# Nanobody variants against rainbow trout ladderlectin

An arginine on one helix of the target stands out in this binding site, its positive charge flanked by nonpolar side chains, with an aromatic patch nearby. The target is the C-type lectin domain of ladderlectin from Oncorhynchus mykiss, and the binder is a 121-residue nanobody. Every structure and binding outcome described here is a computational prediction, not a measurement.

Target sequence: GSRCFMFVETARSWPLAERHCVSLGANLASVHSSAEYQFLQEVVASKTGGFSTPWIGGFDAVQDRLWFWSDGSEFDYQNWKKGEPNNSGGREPCIVINWRDEYRWNDINCGNSFPSGVLQ

Starting nanobody: EVQLVESGGGTVQPGGSLRLSCEVSGTGVKIIFIGWDRQAPGKQRELVATINEDGKTDYADSVKGRFAISRDKDKNTVYLEMNNLKPEDTAVYYCDVFYLNLPTRRFELSWGQGTQVTVSS

Backbone model:
Amino acid sequence: GSRCFMFVETARSWPLAERHCVSLGANLASVHSSAEYQFLQEVVASKTGGFSTPWIGGFDAVQDRLWFWSDGSEFDYQNWKKGEPNNSGGREPCIVINWRDEYRWNDINCGNSFPSGVLQ
Amino acid sequence: EVQLVESGGGTVQPGGSLRLSCEVSGTGVKIIFIGWDRQAPGKQRELVATINEDGKTDYADSVKGRFAISRDKDKNTVYLEMNNLKPEDTAVYYCDVFYLNLPTRRFELSWGQGTQVTVSS
């Protein structure tokens, strides 16, 4: 629709990436359909010339039940790589996209450093 | 809602020290970082230091080795010890808190009114 996606190349941990976005009046991207996901992937590809693995706004506040978007919108679309998300470690994982050869989602420790998919 | 109470600013000579403090309170939130930004006249706001709930700290390169952030976990009070102060540290210092609003599930950033630090040569 009228949602504007951006790519921020600077690598940050998920919480610092979200903080950076919030300081600018934005959030890490939420994704609510396959069409939106494809558009976000196109934005990433146009900026990087290929496949980058950015954060998006998904995080797990409760280990075994609920994913959330950092912008507060309903978590109503999923595109996990086969076998993801897994219950490894009881951590509060975060979502990256374009994970490896399937170019789908993976849950990964939020302290890792990645670029960001941002929604304004 | 989150509230912040800052204190500790003032005027010092170069090489001097100051300690800033910030008490953060609120209900229905999960605090992710408490930290300090600063803004000098005519400059953009700069993140200076943060501390998370586990005590992990992060600093701007311009203050590493001179500033130290610490936290009293029982009170959600955060301190910024500023040592070997230089004229370029002159700025308004803002305490900020980055948190998850539990009812809305949104990440939010709040900051105080600021406290002036002046380092006069």
């Amino acid at each position: 629709g009228s949602r504007c996606f951006m790519f921020v190349e600077t690598a940050r941990s998920w919480p610092l990436a979200e903080r950076h976005c919030v300081s600018l009046g934005a959030n890490l991207a939420s994704v609510h359909s396959s069409a939106e996901y494809q558009f976000l992937q196109e934005v990433v590809a146009s900026k990087t010339g290929g496949f980058s693995t950015p954060w998006i706004g998904g995080f797990d506040a409760v280990q075994d039940r609920l994913w959330f978007w950092s912008d507060g919108s309903e978590f109503d679309y999923q595109n996990w790589k086969k076998g993801e998300p897994n219950n490894s470690g009881g951590r509060e994982p975060c979502i990256v996209i374009n994970w490896r050869d399937e170019y789908r989602w993976n849950d990964i420790n939020c302290g890792n450093s990645f670029p960001s998919g941002v929604l304004q | 809602e989150v509230q912040l109470v800052e204190s500790g600013g003032g005027t010092v000579q170069p090489g001097g020290s100051l300690r800033l403090s910030c008490e953060v309170s609120g209900t229905g939130v999960k605090i992710i970082f408490i930290g300090w930004d600063r803004q000098a006249p005519g400059k953009q706001r700069e993140l200076v230091a943060t501390i998370n709930e586990d005590g992990k700290t992060d600093y701007a390169d311009s203050v590493k080795g001179r500033f130290a952030i610490s936290r009293d976990k029982d009170k959600n009070t955060v301190y910024l010890e500023m040592n070997n102060l230089k004229p370029e540290d002159t700025a308004v210092y803002y305490c900020d808190v980055f948190y998850l609003n539990l009812p809305t599930r949104r990440f939010e950033l709040s900051w105080g009114q600021g406290t002036q630090v002046t380092v006069s040569s």

Residues are numbered sequentially along each chain, not by an antibody scheme. In the starting model, the target's Arg19 forms salt bridges with the binder's framework Asp37 and CDR3 Asp96. The binder's Phe33, Phe98 and Leu109 lie along the same helix, while its Leu100, Arg105 and Phe107 reach the target's aromatic residues Trp14, Phe59 and Phe68 between them. Each variant is made from the running best and compared with it.

## 1. Arg106 to Lys and Phe107 to Val

This pair of CDR3 mutations is predicted to impair binding severely. In the starting design, Arg106 packs against the target's Asp71 and hydrogen-bonds to its backbone, while Phe107 covers the target's Trp14, Glu18, Phe59 and Ser70. The variant has no reliable bound model. Valine may be too short to fill that space, but the lysine could also be responsible. The starting design remains the running best.

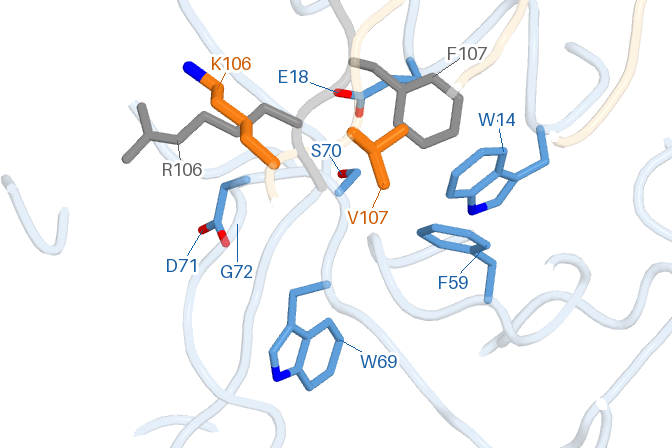
Arg106 to Lys and Phe107 to Val near the target's Trp14, Phe59 and Asp71, with old side chains gray, new ones orange and target residues blue. The close-ups each come from a single predicted structure, whose polar contacts are dashed; the text follows the consensus of the predictions, so the two can differ.

## 2. Ile32 to Thr

Changing Ile32 to Thr in CDR1 is expected to leave affinity about the same. Both side chains only graze the target's Pro15, so the added hydroxyl probably disturbs little. The binder's neighboring Phe33 gains contact with the target's Arg19, to no evident benefit. The mutation is not kept.

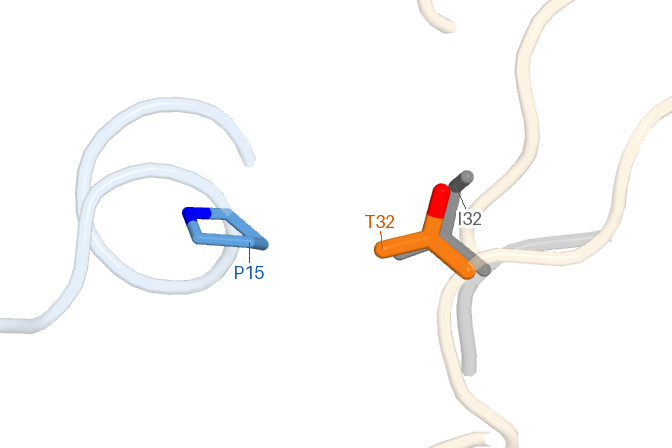
Ile32 to Thr beside the target's Pro15.

## 3. Phe33 to Leu

With Phe33 changed to Leu in CDR1, the nanobody is predicted to bind more tightly. Phenylalanine rests on the target's Pro15 and Leu16; leucine keeps both and also reaches Arg19. The binder's Ile32 and Asp58 settle against the target's Pro15 and Leu16 respectively, while Arg106 loses its packing on the target's Asp71.

The Arg19 contact alone is an unlikely explanation, since Phe33 makes it in variant 2 without benefit. The smaller side chain may instead let the surrounding surface fit the helix more closely. Leu33 joins the running best.

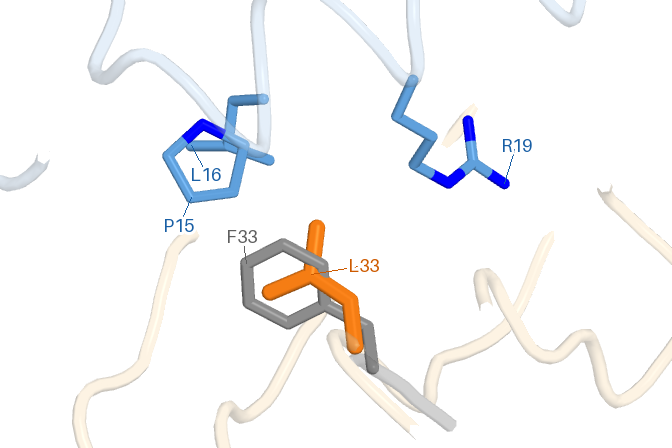
Phe33 to Leu against the target's Pro15, Leu16 and Arg19.

## 4. Arg105 to Trp and Phe107 to Arg

Together, these CDR3 mutations are expected to reduce affinity sharply. Arg105 originally lies against the target's Phe68, and Phe107 against its Trp14, Glu18, Phe59 and Ser70. No dependable complex emerges for the variant. A charge at 107 could be costly beside aromatic rings, even with Glu18 nearby, but the bulky tryptophan might also interfere. Both mutations are dropped.

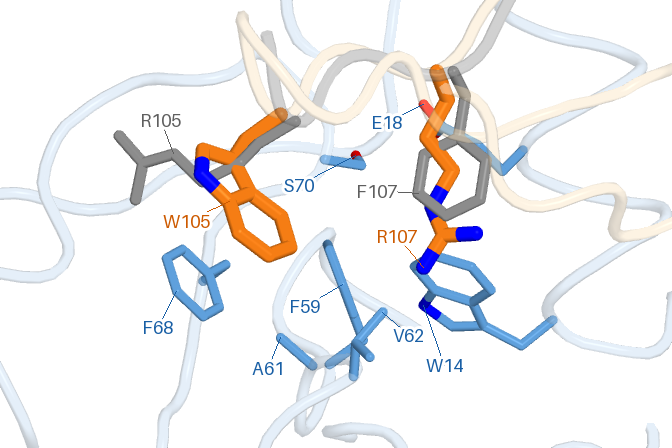
Arg105 to Trp and Phe107 to Arg near the target's Trp14, Glu18, Phe59 and Phe68.

## 5. Leu33 to Ile and Leu109 to Tyr

The variant combining Leu33 to Ile in CDR1 with Leu109 to Tyr in CDR3 is predicted to bind far more weakly. Both leucines pack along the target's helix, Leu33 on Pro15, Leu16 and Arg19, and Leu109 on Arg19 and Ser23. With them replaced, the binding pose is uncertain. Isoleucine's branch next to the backbone or tyrosine's larger ring could spoil the fit, and this variant cannot separate them. Both leucines stay.

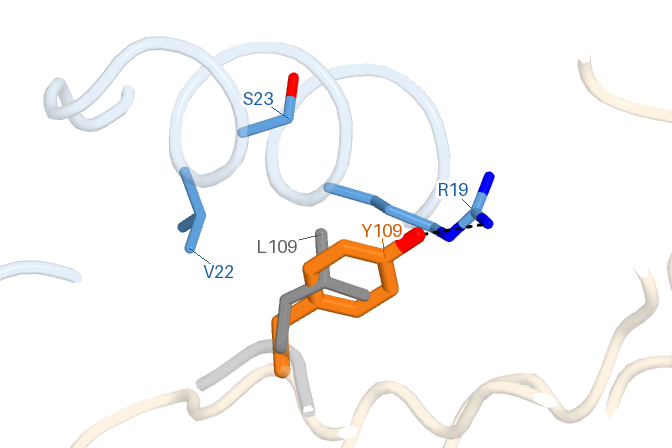
Leu109 to Tyr beside the target's Arg19, Val22 and Ser23.

## 6. Phe107 to Met

Phe107 to Met, in CDR3, is predicted to improve binding. Methionine retains the ring's contacts with the target's Trp14, Glu18, Phe59 and Ser70, and its backbone now hydrogen-bonds to that of Ser70. The binder's Arg106 returns to packing on the target's Asp71, while Phe98 loses touch with the target's Val22.

Methionine is unbranched and flexible, with a polarizable sulfur that suits aromatic neighbors, so it may adapt to this surface better than a rigid ring. Met107 is carried forward alongside Leu33.

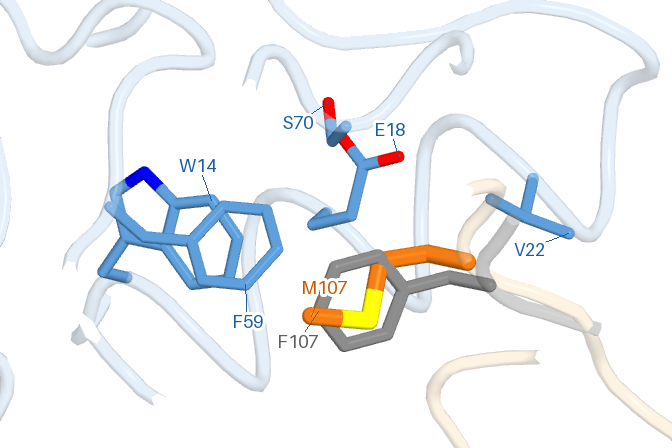
Phe107 to Met among the target's Trp14, Glu18, Val22, Phe59 and Ser70.

## 7. Asp96 to Leu

A large drop in affinity is expected when Asp96 in CDR3 becomes Leu. The aspartate forms a salt bridge with the target's Arg19, which leucine, though similar in shape, cannot do. The variant yields no trustworthy pose, suggesting that the arginine needs this charged partner even with the binder's Asp37 still present. Asp96 is retained.

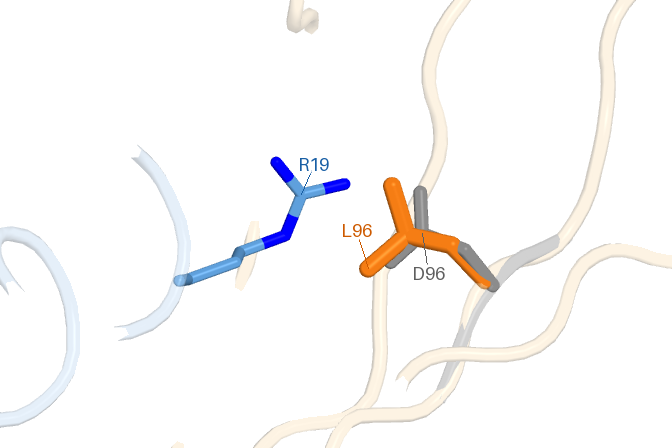
Asp96 to Leu near the target's Arg19, with the variant laid onto the earlier design's pose.

## 8. Asp96 to Trp

Asp96 to Trp is also predicted to impair binding greatly. Here there is a modelled complex to inspect: tryptophan packs on the target's Leu16 and Arg19, but the salt bridge from position 96 is gone. The binder's framework Leu47 shifts from the target's Arg19 to Leu16, and Leu109 loses the target's Ser23. Taken with the leucine result, this suggests that nonpolar packing cannot replace the negative charge. The running best is unchanged.

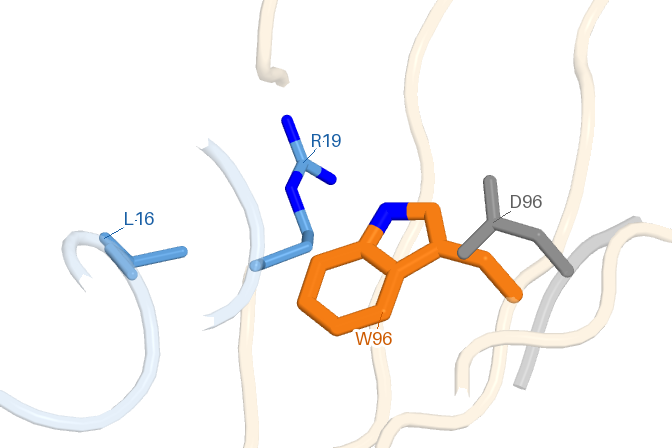
Asp96 to Trp against the target's Leu16 and Arg19.

## 9. Phe98 to Tyr

When Phe98 in CDR3 becomes Tyr, the nanobody is predicted to bind much more weakly. In the running best, the ring sits against the target's Pro15, Glu18 and Arg19; the variant cannot be placed on the target with confidence. Tyrosine adds only a hydroxyl, so the position may lack room for it or a partner to replace the water it would shed. The mutation is discarded.

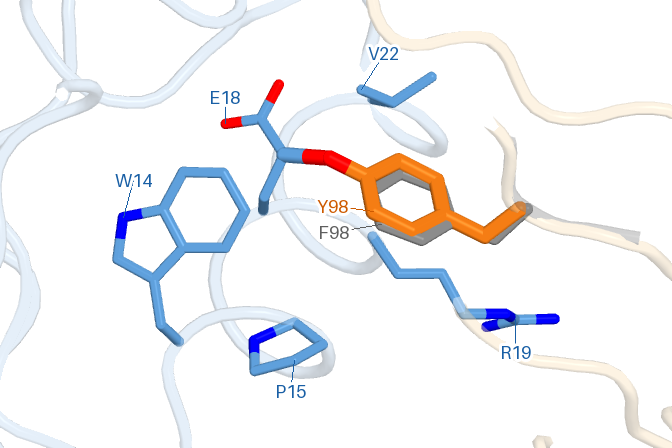
Phe98 to Tyr near the target's Pro15, Glu18, Arg19 and Val22.

## 10. Phe98 to Leu and Leu100 to Phe

This exchange of side chains within CDR3 is expected to enhance affinity. Leu98 keeps the target's Glu18 and Arg19 and trades Pro15 for Val22. Where Leu100 meets only the target's Phe59, Phe100 spreads across Phe59, Phe68 and Ser70.

Elsewhere, the binder's Leu33, Thr50 and Met107 gain packing on the target's Arg19, Leu16 and Val22 respectively. Arg106 loses its contacts with the target's Asp71, and the backbone hydrogen bond between Met107 and the target's Ser70 disappears. A compact side chain on the helix and a ring on the aromatic patch plausibly outweigh these losses, though neither mutation can be credited alone. Both enter the running best.

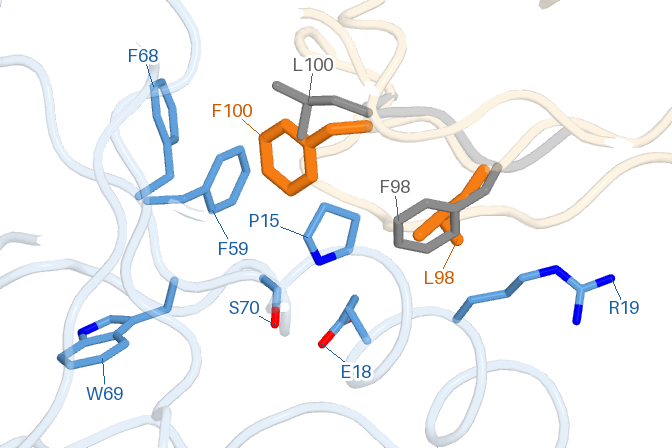
Phe98 to Leu and Leu100 to Phe near the target's Glu18, Arg19, Phe59 and Phe68.

## 11. Met107 to Leu

Replacing Met107 with Leu is predicted to impair binding. Leucine still contacts the target's Trp14, Glu18, Phe59 and Ser70, but misses Val22. The binder's Leu98 also leaves Val22, touching the target's Pro15 instead. The backbone hydrogen bond to Ser70 returns, and the binder's Lys56 gains one to the backbone of the target's Gly111, yet these apparently do not compensate. Methionine's longer, unbranched chain seems the better fit, and it stays.

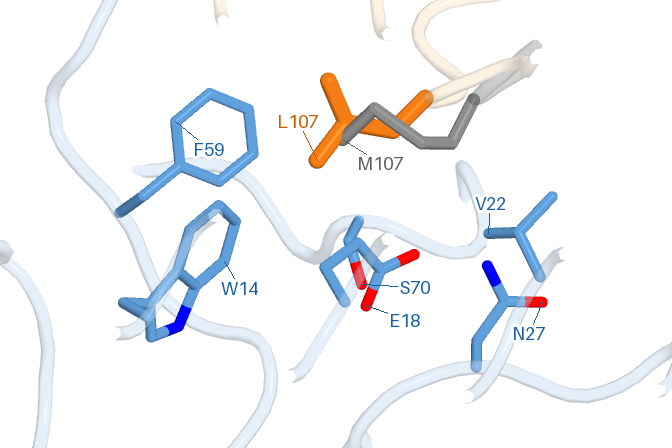
Met107 to Leu among the target's Trp14, Glu18, Val22, Phe59 and Ser70.

## 12. Phe100 to Leu and Met107 to Phe

Restoring the starting residues at both CDR3 positions is expected to reduce affinity. Leu100 holds the target's Phe59 but gives up Phe68 and Ser70. Phe107 misses the target's Val22, although it makes the backbone hydrogen bond to Ser70. Among other shifts, the binder's Arg106 gains a hydrogen bond to the target's Asn27, while Leu98 loses the target's Glu18.

The result agrees with the preference for methionine in variant 6, so it does not establish a separate contribution from Phe100. Neither reversal is kept.

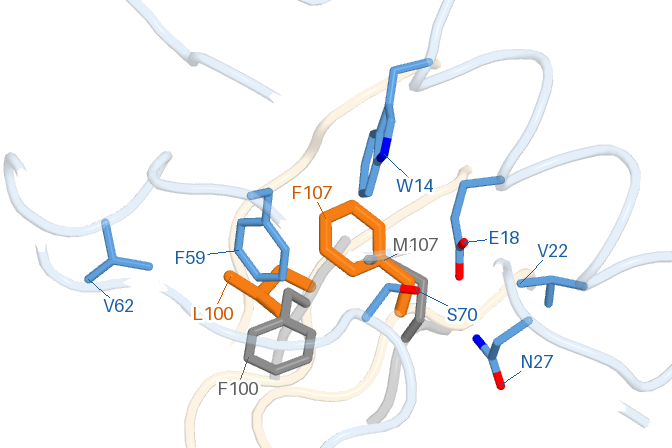
Phe100 to Leu and Met107 to Phe near the target's Trp14, Val22, Phe59 and Ser70.

## 13. Ile32 to Trp and Asp54 to Gln

Little change in affinity is predicted for Ile32 to Trp in CDR1 combined with Asp54 to Gln in CDR2. Isoleucine contacts just the target's Pro15, whereas tryptophan also reaches Trp14, Phe59, Cys94 and Cys110. Asp54 brushes the target's Arg91, Glu92 and Asn109, and glutamine brushes only Arg91. The binder's Lys56 gains a hydrogen bond to the target's Gly111 backbone, and Thr50 loses the target's Leu16. The contacts do not explain why the broader packing brings no gain. Both mutations are set aside.

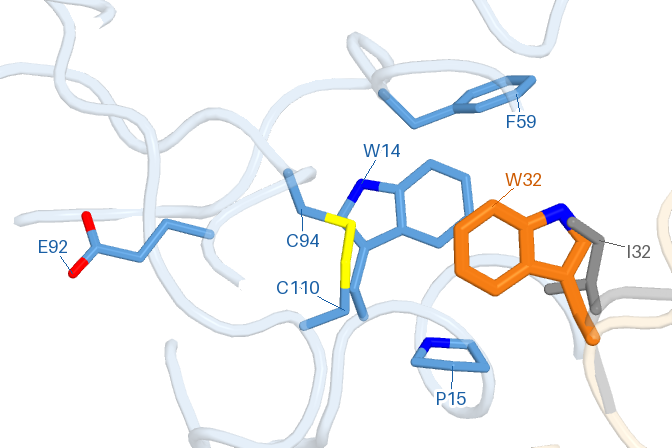
Ile32 to Trp near the target's Trp14, Pro15, Phe59, Cys94 and Cys110.

## 14. Asn52 to Asp

With Asn52 changed to Asp in CDR2, the nanobody is predicted to bind about as tightly as before. Either residue makes only glancing contact with the target's Pro15 and Gly111. Neither of these offers a charged partner, which probably leaves the new carboxylate with little to do. Asn52 remains.

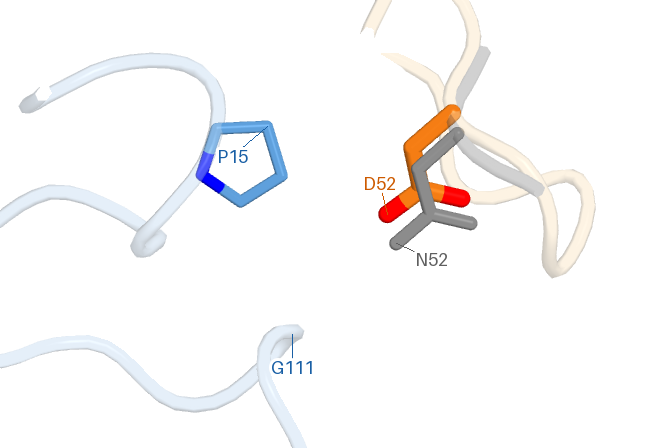
Asn52 to Asp beside the target's Pro15 and Gly111.

## 15. Ile32 to Met

Ile32 to Met is expected to have no appreciable effect on affinity. The CDR1 side chain moves off the target's Pro15 and onto Trp14, Phe59 and Ala61, while the binder's Leu98 picks up Pro15. Alongside the threonine and tryptophan variants, this suggests that position 32 accommodates varied side chains without rewarding their extra contacts. The running best keeps isoleucine.

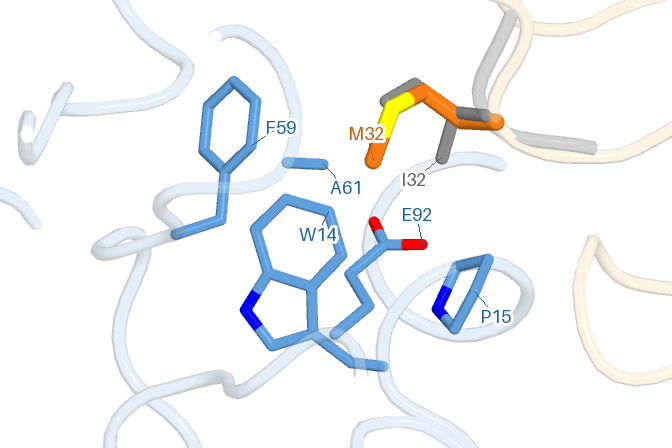
Ile32 to Met near the target's Trp14, Pro15, Phe59 and Ala61.

## 16. Arg105 to Ile

Predicted binding is essentially unchanged by Arg105 to Ile in CDR3. In the running best, arginine packs on the target's Phe68 and Gly72 and hydrogen-bonds to the Gly72 backbone. Isoleucine keeps only the packing on Gly72. The lost interactions may be worth little because they compete with water at the edge of the site. The mutation is not adopted.

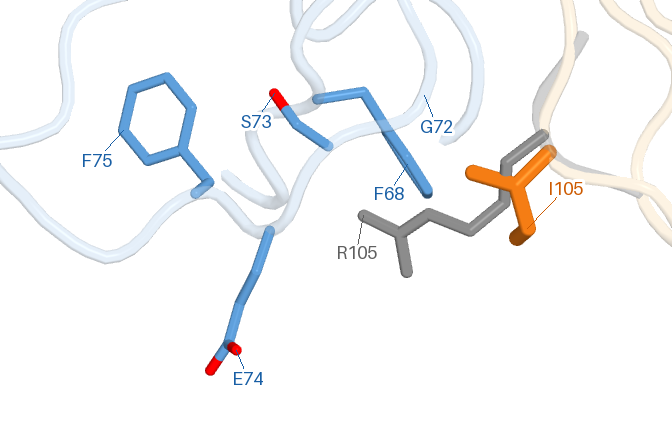
Arg105 to Ile beside the target's Phe68 and Gly72.

## 17. Arg105 to Asn

Arg105 to Asn is likewise expected to leave affinity much as it is. Asparagine rests on the target's Gly72, without arginine's hydrogen bond or its reach to Phe68. Since polar and nonpolar replacements behave alike, neither the charge nor the length of arginine seems necessary. Arg105 stays in the running best.

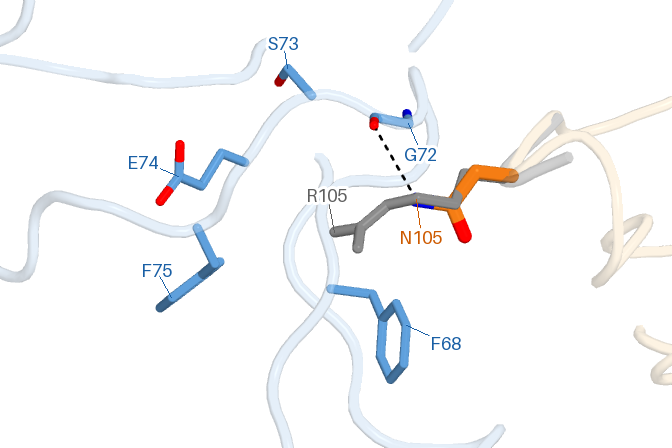
Arg105 to Asn beside the target's Phe68 and Gly72.

## 18. Lys30 to Ser

Lys30 to Ser, in CDR1, is predicted neither to improve nor to impair binding noticeably. The lysine forms a salt bridge with the target's Glu92 in the starting model, but in the running best it only packs on Ala61. Serine preserves that packing and adds a hydrogen bond to the Ala61 backbone, which may merely replace one to water. Lys30 is retained.

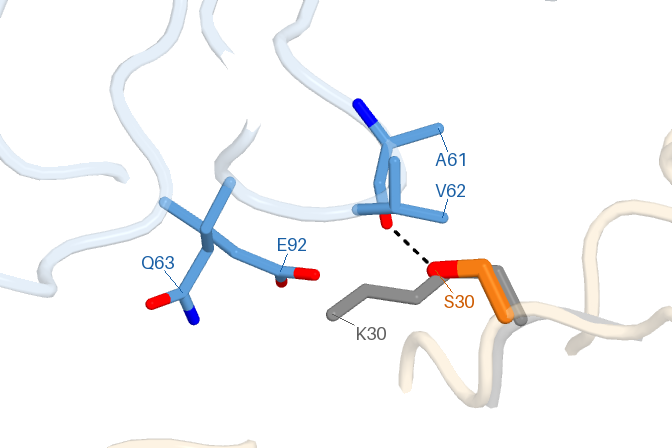
Lys30 to Ser near the target's Ala61 and Glu92.

## The final design

The best design overall is variant 10, carrying Phe33 to Leu, Phe98 to Leu, Leu100 to Phe and Phe107 to Met. It is predicted to bind far more tightly than the starting nanobody, and its interface is modelled with confidence.

Final nanobody: EVQLVESGGGTVQPGGSLRLSCEVSGTGVKIILIGWDRQAPGKQRELVATINEDGKTDYADSVKGRFAISRDKDKNTVYLEMNNLKPEDTAVYYCDVLYFNLPTRRMELSWGQGTQVTVSS

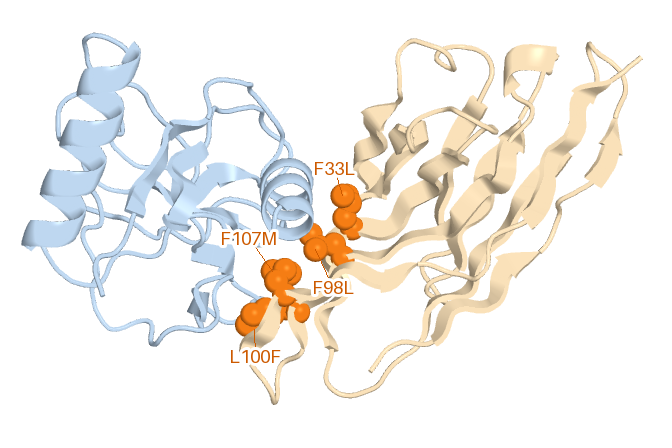
The whole final complex, with the target pale blue, the binder pale orange and the side chains that differ from the start as orange spheres.

## What this target wants from a binder

The predictions favor a negative charge facing the target's Arg19, surrounded by closely fitting nonpolar side chains. Keep the binder's Asp96, since both nonpolar replacements bring large predicted losses. Asp37 shares the same arginine, although its contribution is untested.

Along the target's helix, the models favor leucine over phenylalanine at binder position 33, against Pro15, Leu16 and Arg19. Toward the aromatic patch, they favor methionine over phenylalanine or leucine at 107, spanning the target's Trp14, Val22 and Phe59. Leu98 and Phe100 are supported as a pair, with leucine on the helix and the ring on the target's Phe59 and Phe68.

Avoid tyrosine at binder position 98. Valine or arginine at 107, isoleucine at 33 and tyrosine at 109 also deserve caution, though each appears only in a double mutant with much weaker predicted binding.

Binder positions 30, 32, 52 and 105 tolerate the single mutations tried, with no predicted gain. The binder's Glu53 lies near the target's like-charged Glu92, a possible repulsion that remains untested. Overall, the predictions favor preserving the charge pairing at Arg19 and refining the nonpolar fit around it over adding contacts at the rim.